# A minibinder against methionine–tRNA ligase

This site asks a binder to cover a largely hydrophobic surface while also satisfying exposed backbone groups, which need hydrogen-bond partners once water is displaced. The target is methionine–tRNA ligase from the Patescibacteria group, possibly just one domain of it. Every structure here is a computed model, and every outcome a prediction drawn from such models.

Target sequence: MINIDDFAKVEIKVGLVTQAEDVEKSNKLIRLQVDFGKEELRTIFTGVRTFGYAPEDFTDKQFLFVTNLEPRKMMGEESQGMILAVDGQDKPFFVTAAGLPLGAKVS

Starting binder, 78 residues: MLTIRERARAFLESPAVRRRIEEAGFTALPKFASDEEGEARAALIALGRPGEEINELYLAIITPETPEPEFRPVRLIH

Predicted complex (target, then binder):
């Protein structure tokens, strides 16, 4: 959780998921490889399998990500960001960032 | 059709949001993302009181599927 004073410093970018896969030995995590354009791919984890999401729901689509958080360890790997989702009644819902260029900053 | 900046202004000027800002001490911090031509296509608006954790984030994004979006609550997913 971040406070309102810190939100001004949050970096949010459009990222393309180039590869997604279920995390072995986890019933929650999907591992995303995310391209932001002018940097190396990032590995980002998201715990949405319990809501029925699968890798194909993310692959080859653009989303919004927070990109300036400290990395978190997830199942022995580092997660280098967090995906943004719309609150739904039963589960989070992901809106693609179609029409925005890769790496566009939300600022 | 309203632009995303016009939609953000309308959201911030709505009675409910204005009451939070004027009466409950909330601050609104909008952020925008633009297309390659410089036109803003998405707005992310945080509402919160100084020194408190953000518990209200709202997103509107113009896509081919949603050319007239409304602001909807959003959150970060681990």
């Amino acid at each position: 959780m971040i406070n309102i004073d810190d939100f001004a410093k949050v970096e949010i970018k459009v990222g393309l998921v180039t590869q997604a896969e279920d995390v072995e030995k986890s019933n929650k995590l999907i591992r995303l490889q995310v391209d932001f354009g002018k940097e190396e791919l990032r590995t980002i984890f998201t715990g949405v399998r319990t809501f029925g999401y699968a890798p194909e729901d993310f692959t080859d689509k653009q989303f919004l990500f927070v990109t300036n958080l400290e990395p978190r360890k997830m199942m022995g790997e580092e997660s280098q960001g967090m995906i943004l989702a719309v609150d739904g009644q039963d589960k989070p819902f992901f809106v693609t960032a179609a029409g925005l260029p890769l790496g566009a900053k939300v600022s | 059709m309203l632009t995303i900046r016009e939609r953000a202004r309308a959201f911030l000027e709505s009675p409910a949001v204005r009451r939070r800002i004027e009466e409950a001490g909330f601050t609104a911090l909008p952020k925008f993302a633009s297309d390659e031509e410089g036109e803003a296509r998405a707005a992310l608006i945080a509402l919160g009181r100084p020194g408190e954790e953000i518990n209200e984030l709202y997103l509107a994004i113009i896509t081919p599927e949603t050319p007239e979006p409304e602001f909807r609550p959003v959150r970060l997913i681990h």

Each mutant is built on, and compared with, the best design so far, called the working design. Target residues are labelled as such, and all others belong to the binder.

## The binder's last strand and the adjoining sheet

Arg75Leu is predicted to destabilize the complex. Leucine keeps the backbone hydrogen bond to target Ala85 and still touches target Asp87, but it cannot form arginine's salt bridge with that aspartate, which probably explains the cost.

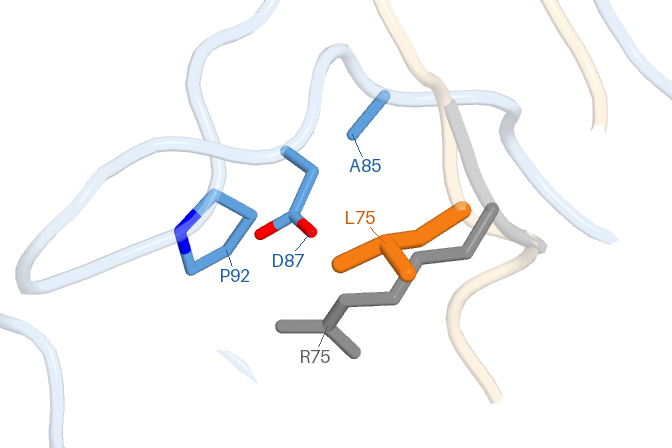
Arg75Leu beside target Ala85 and Asp87, with the old side chain gray, the new one orange and target residues blue. Throughout, dashed lines are the polar contacts of just the one model drawn; the discussion ignores those that don't recur across predictions.

Ala33Ile + Glu53Tyr + Val74Met is predicted to be very harmful, and yields no reliable model of the complex. Originally, Ala33 meets target Leu100 and Val106, Glu53 meets target Met1, and Val74 lies against target Leu84, Ala85 and Val86. All the replacements are larger, so crowding is plausible, though none can be singled out.

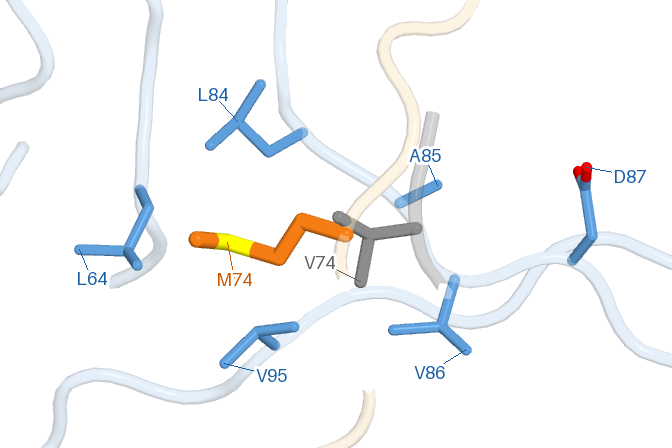
Val74Met among target Leu84, Ala85 and Val86.

Leu29His + Arg41Tyr + Pro64Lys is predicted to be harmless but no improvement, and is not kept. Histidine preserves the contacts with target Ile4 and Phe7, and position 64 remains peripheral. Tyrosine extends position 41 from target Leu100 to Val14 and Pro101, but Ala33 loses its contacts, perhaps offsetting the gain.

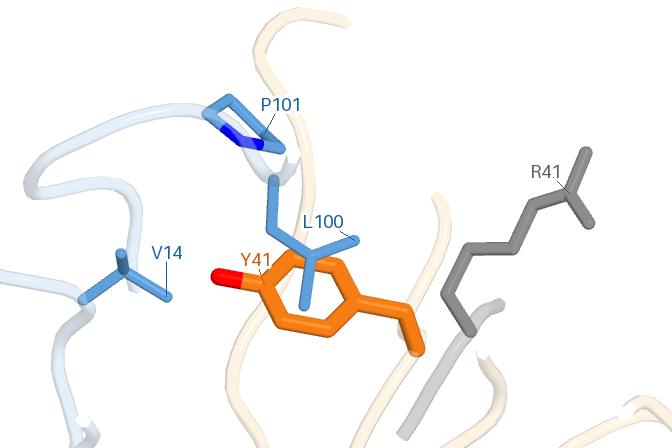
Arg41Tyr near target Val14, Leu100 and Pro101.

The prediction for Leu59Ile + Ile77Val is a less stable complex. Position 59 now only grazes target Leu64, and the shorter valine keeps its backbone bond to target Ile83 but no longer reaches target Pro92. Either loss of hydrophobic contact could be responsible.

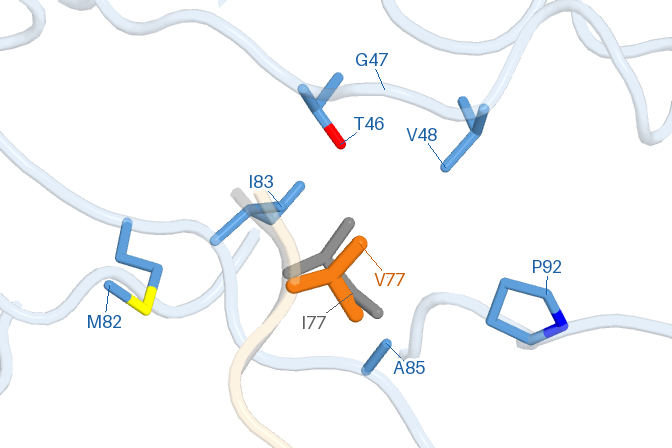
Ile77Val with target Ile83, Ala85 and Pro92.

Glu52Gln + Glu53Met + Ile61Val is predicted to be harmful. The backbone bond from position 52 to target Ile4 survives, methionine adds contact with target Ile2, and position 61 trades target Ala97 for Val95. Farther away, His78 loses its hydrogen bond to target Arg72, but no single cause stands out.

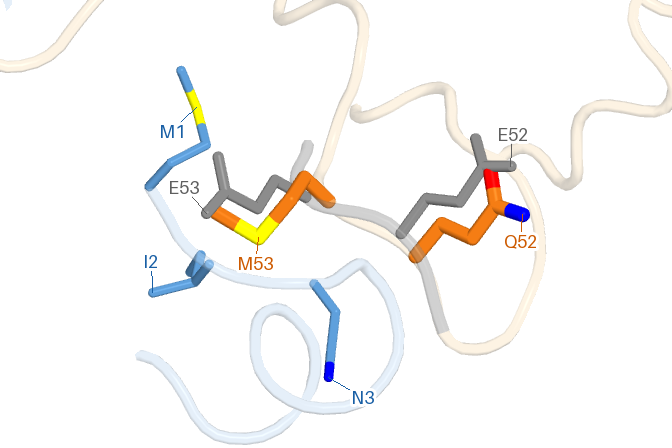
Glu52Gln and Glu53Met beside target Met1, Ile2 and Asn3.

## Around the first strand and the target's termini

Lys31Thr + Glu36Val is predicted to destabilize the complex severely. Lysine lies along target Phe7, Ala8, Val106 and Ser107 and hydrogen-bonds to the backbone of target Ala8 and Val10, whereas threonine reaches only Val106. Valine at 36 still touches target Pro101, but it may share the blame.

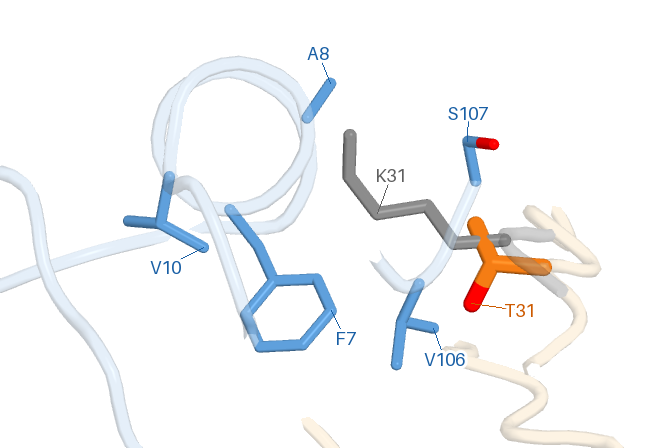
Lys31Thr with target Phe7, Ala8, Val10 and Val106.

On its own, Asp35Leu is predicted to be very harmful, leaving the binder without a dependable placement. This loop aspartate only brushes target Gly99, Leu100 and Pro101, so contacts do not explain the result. It may help shape the binder's own loop.

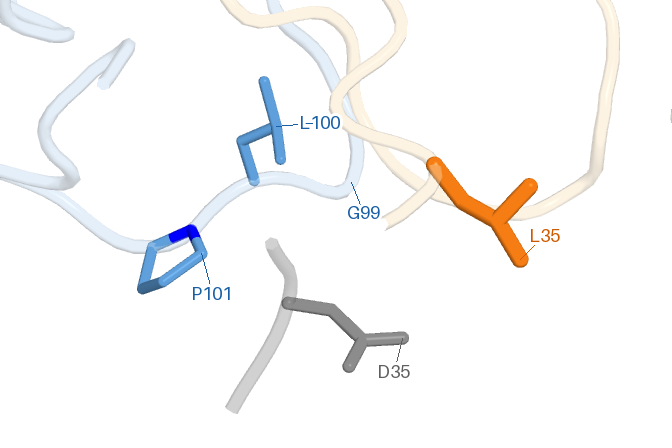
Asp35Leu, laid onto the earlier design's pose, near target Gly99, Leu100 and Pro101.

Leu29Val + Leu59Phe + Arg75Glu is predicted to destabilize the complex. Valine adds contact with target Ala8 and phenylalanine with target Val95, but glutamate replaces the salt bridge to target Asp87 with neighbouring negative charges. That repulsion is the likeliest cause, consistent with Arg75Leu.

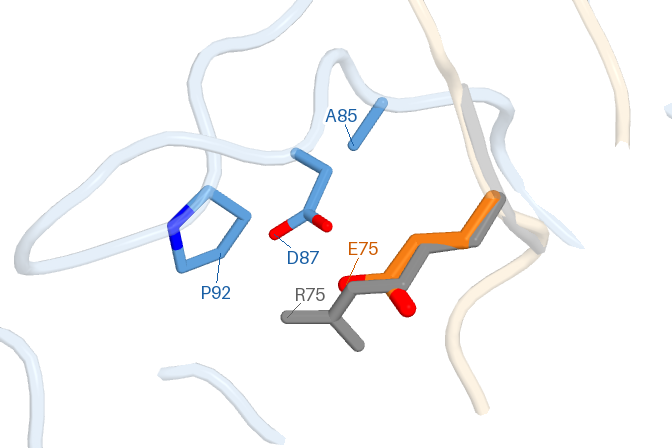
Arg75Glu beside target Ala85 and Asp87.

With Ala46Ser + Ile61Lys, the predicted harm is large and no trustworthy complex emerges. Ala46 normally rests against target Phe7, and Ile61 against target Ala97. Both changes put polar groups at nonpolar contacts, where shedding water is probably costly.

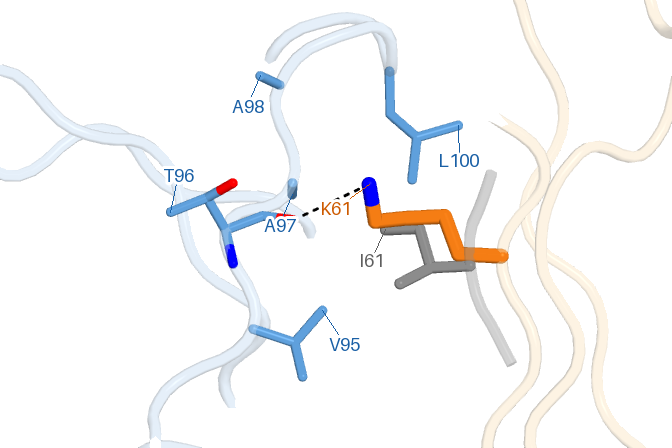
Ile61Lys near target Val95, Ala97 and Leu100.

Glu36Thr is predicted to be very harmful. Threonine touches target Pro101 just as glutamate does, so the contacts offer no explanation. Together with Asp35Leu, it suggests that this loop depends on its acidic residues.

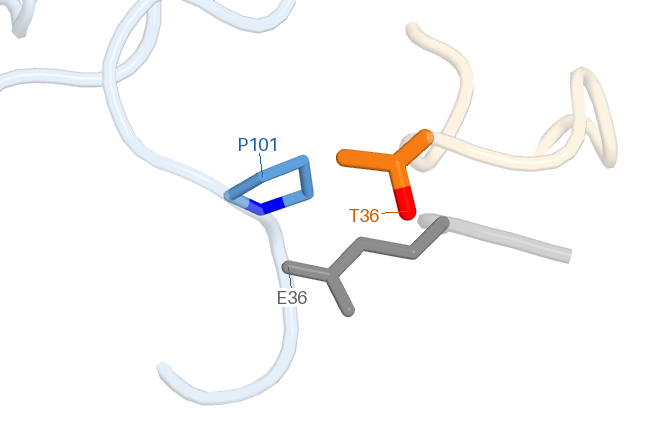
Glu36Thr next to target Pro101.

## The target's first helix and the hydrophobic face

Leu57Met is predicted to be harmless, with no gain, so leucine stays. Leucine sits against target Phe7, while methionine only skims target Phe7 and Leu84. This contact seems to tolerate some loosening.

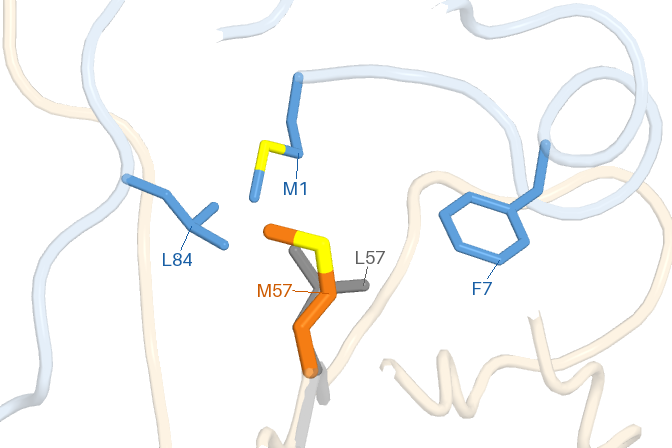
Leu57Met near target Phe7 and Leu84.

Leu29Arg is predicted to stabilize the complex and enters the working design. Arginine still contacts target Ile4 and Phe7, presumably through its aliphatic stem, while its charged tip could face water. Gly51 gains a backbone hydrogen bond to target Asn3 as Ile54 loses contact with that residue, but the source of the benefit is unclear.

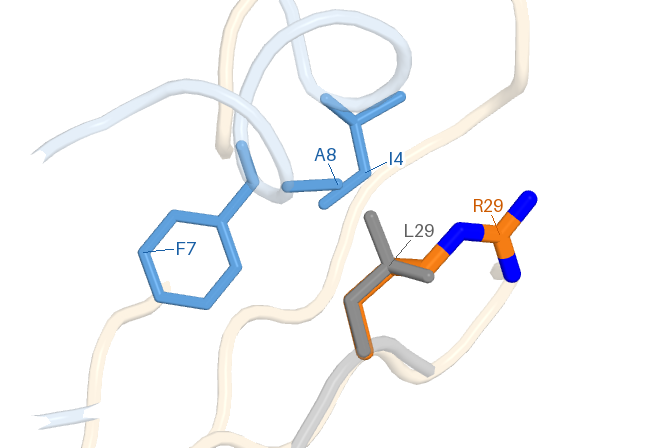
Leu29Arg beside target Ile4, Phe7 and Ala8.

Pro50Glu + Ile62Arg + Ile77Leu is predicted to be strongly destabilizing. Glutamate brings a like charge close to target Asp5, and Gly51 loses its bond to target Asn3, making this loop the main suspect. Position 62 stays marginal, and leucine at 77 adds contact with target Phe94.

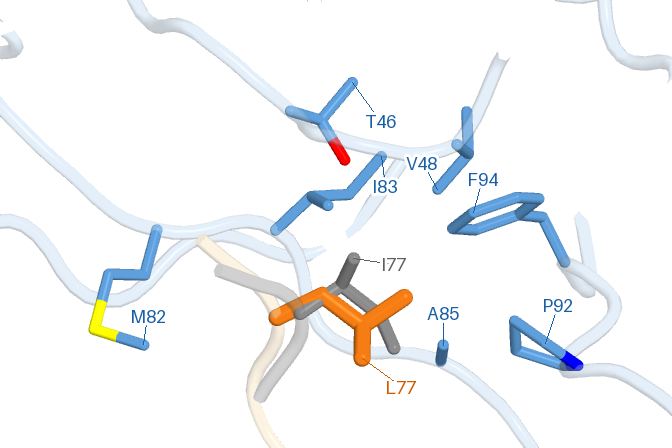
Ile77Leu with target Ala85, Pro92 and Phe94.

Ile54Pro + Leu76Phe is predicted to be helpful, and both changes are carried forward. Phenylalanine keeps leucine's contacts with target Val66, Met82 and Leu84 and adds target Ile2, Ile12 and Phe65, probably filling this hydrophobic pocket better. Proline, lacking an amide hydrogen, gives up the backbone bond to target Ile2, and Asn55 bonds there instead. Lys31 loses some backbone bonds. Neither change is tested alone.

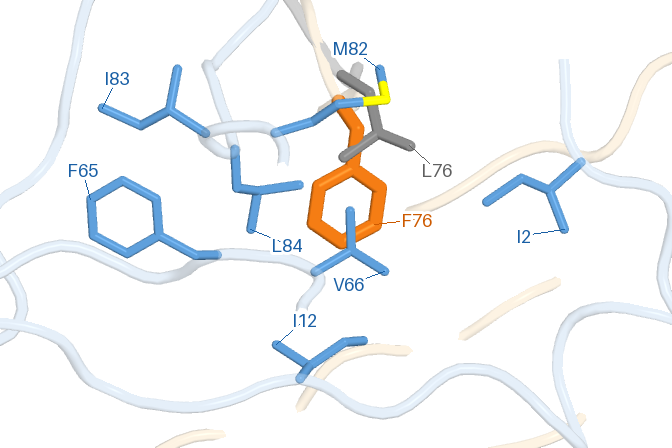
Leu76Phe among target Ile12, Phe65, Val66, Met82 and Leu84.

Ser34Arg + Ala40Val + Asn55Ala is predicted to stabilize the complex further and becomes the working design. Position 34 stays at the fringe of target Leu100 and Pro101, position 40 has no lasting contact, and alanine abandons asparagine's bonds to target Ile2 and Ile4. Lys31, however, regains its bonds to the backbone of target Phe7 and Val10, so the benefit may be indirect.

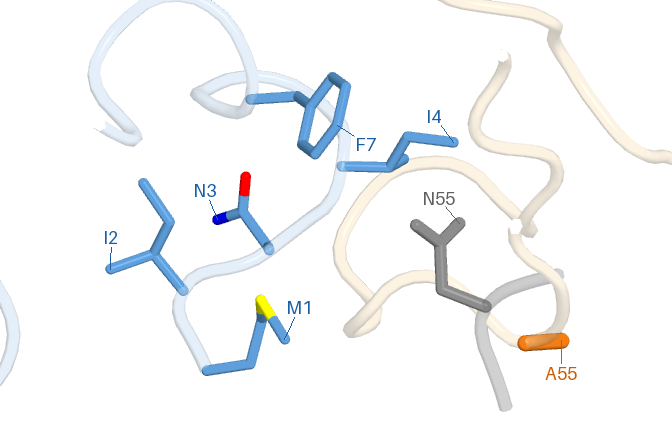
Asn55Ala near target Ile2, Asn3 and Ile4.

## The central strands and the target's core

Ala46Ile + Gly48Leu + Gly51Gln is predicted to be very harmful. Position 46 keeps target Phe7 but loses Ile4, leucine now presses against target Asn3 and Ile4, and position 51 loses a backbone bond to target Asp5. The binder shifts and Lys31 loses its bond to target Phe7, suggesting too much bulk beside the helix.

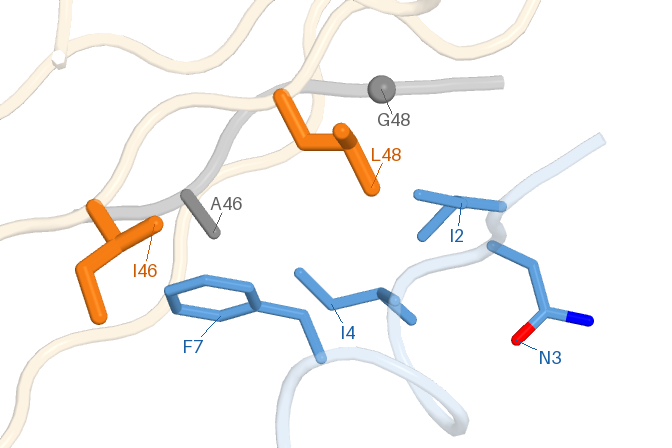
Ala46Ile and Gly48Leu beside target Asn3, Ile4 and Phe7.

Arg41Tyr + Glu53Ser + Phe76Met is predicted to destabilize the complex greatly, with no credible binding arrangement. The original residues contact target Leu100, Met1 and the pocket around Phe65, respectively. Since Arg41Tyr appears in an earlier harmless mutant, suspicion falls more on losing the aromatic ring or Glu53.

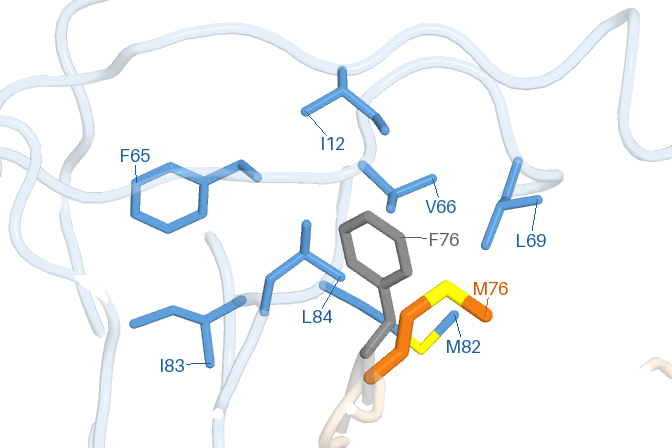
Phe76Met among target Ile12, Phe65, Val66 and Met82.

Lys31Asn alone is predicted to be very harmful. Asparagine still touches target Phe7, Val106 and Ser107, but lysine's hydrogen bonds to the backbone of target Phe7, Ala8 and Val10 disappear. Like threonine, it is probably too short, and it lacks the charged amine that suits carbonyls at a helix end.

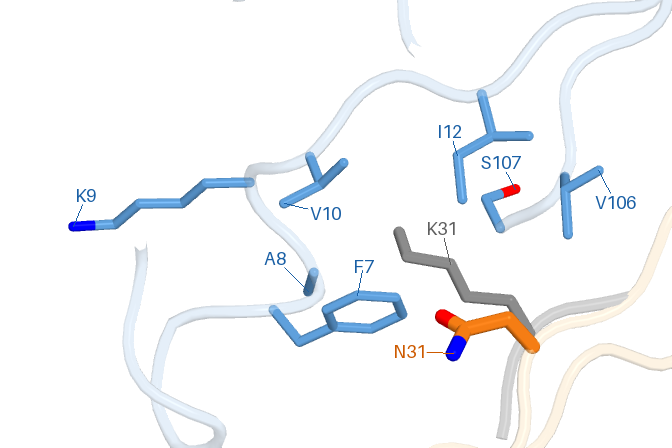
Lys31Asn with target Phe7, Ala8, Val10 and Ser107.

## The whole interface

The best design carries Leu29Arg + Ser34Arg + Ala40Val + Ile54Pro + Asn55Ala + Leu76Phe. Its interface is modelled with confidence, and the complex is predicted to be much more stable than the starting one.

Final binder: MLTIRERARAFLESPAVRRRIEEAGFTARPKFARDEEGEVRAALIALGRPGEEPAELYLAIITPETPEPEFRPVRFIH

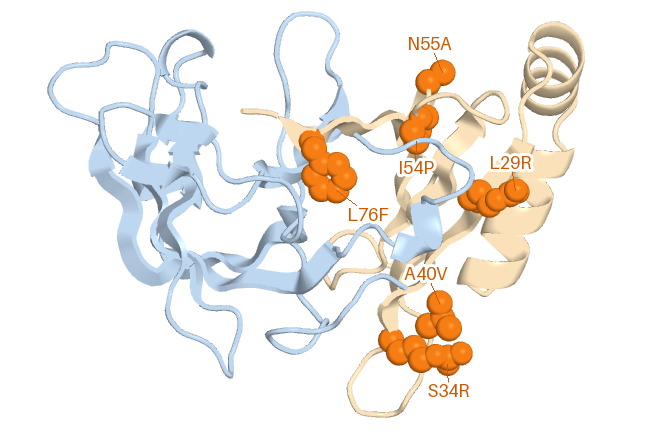
The final complex, with the target pale blue, the binder pale orange and side chains that differ from the start as orange spheres.

The predictions favor a binder that pairs its backbone with the target's, through residues 73, 75 and 77 along target Asp87, Ala85 and Ile83, and through Phe32 at target Ser107. Single changes support lysine at 31 for the backbone around target Ala8, and arginine at 75 for target Asp87. They also favor arginine over leucine at 29, and keeping Asp35 and Glu36, for less clear reasons.

Combined changes give more tentative guidance. They favor an aromatic ring at 76 in the pocket around target Phe65, hydrophobic side chains at 59, 61 and 77, and small residues at 46, 48 and 51. The predictions argue against acidic side chains near target Asp5 or Asp87, polar groups at the nonpolar contacts of 46 and 61, and added bulk against the target's first helix.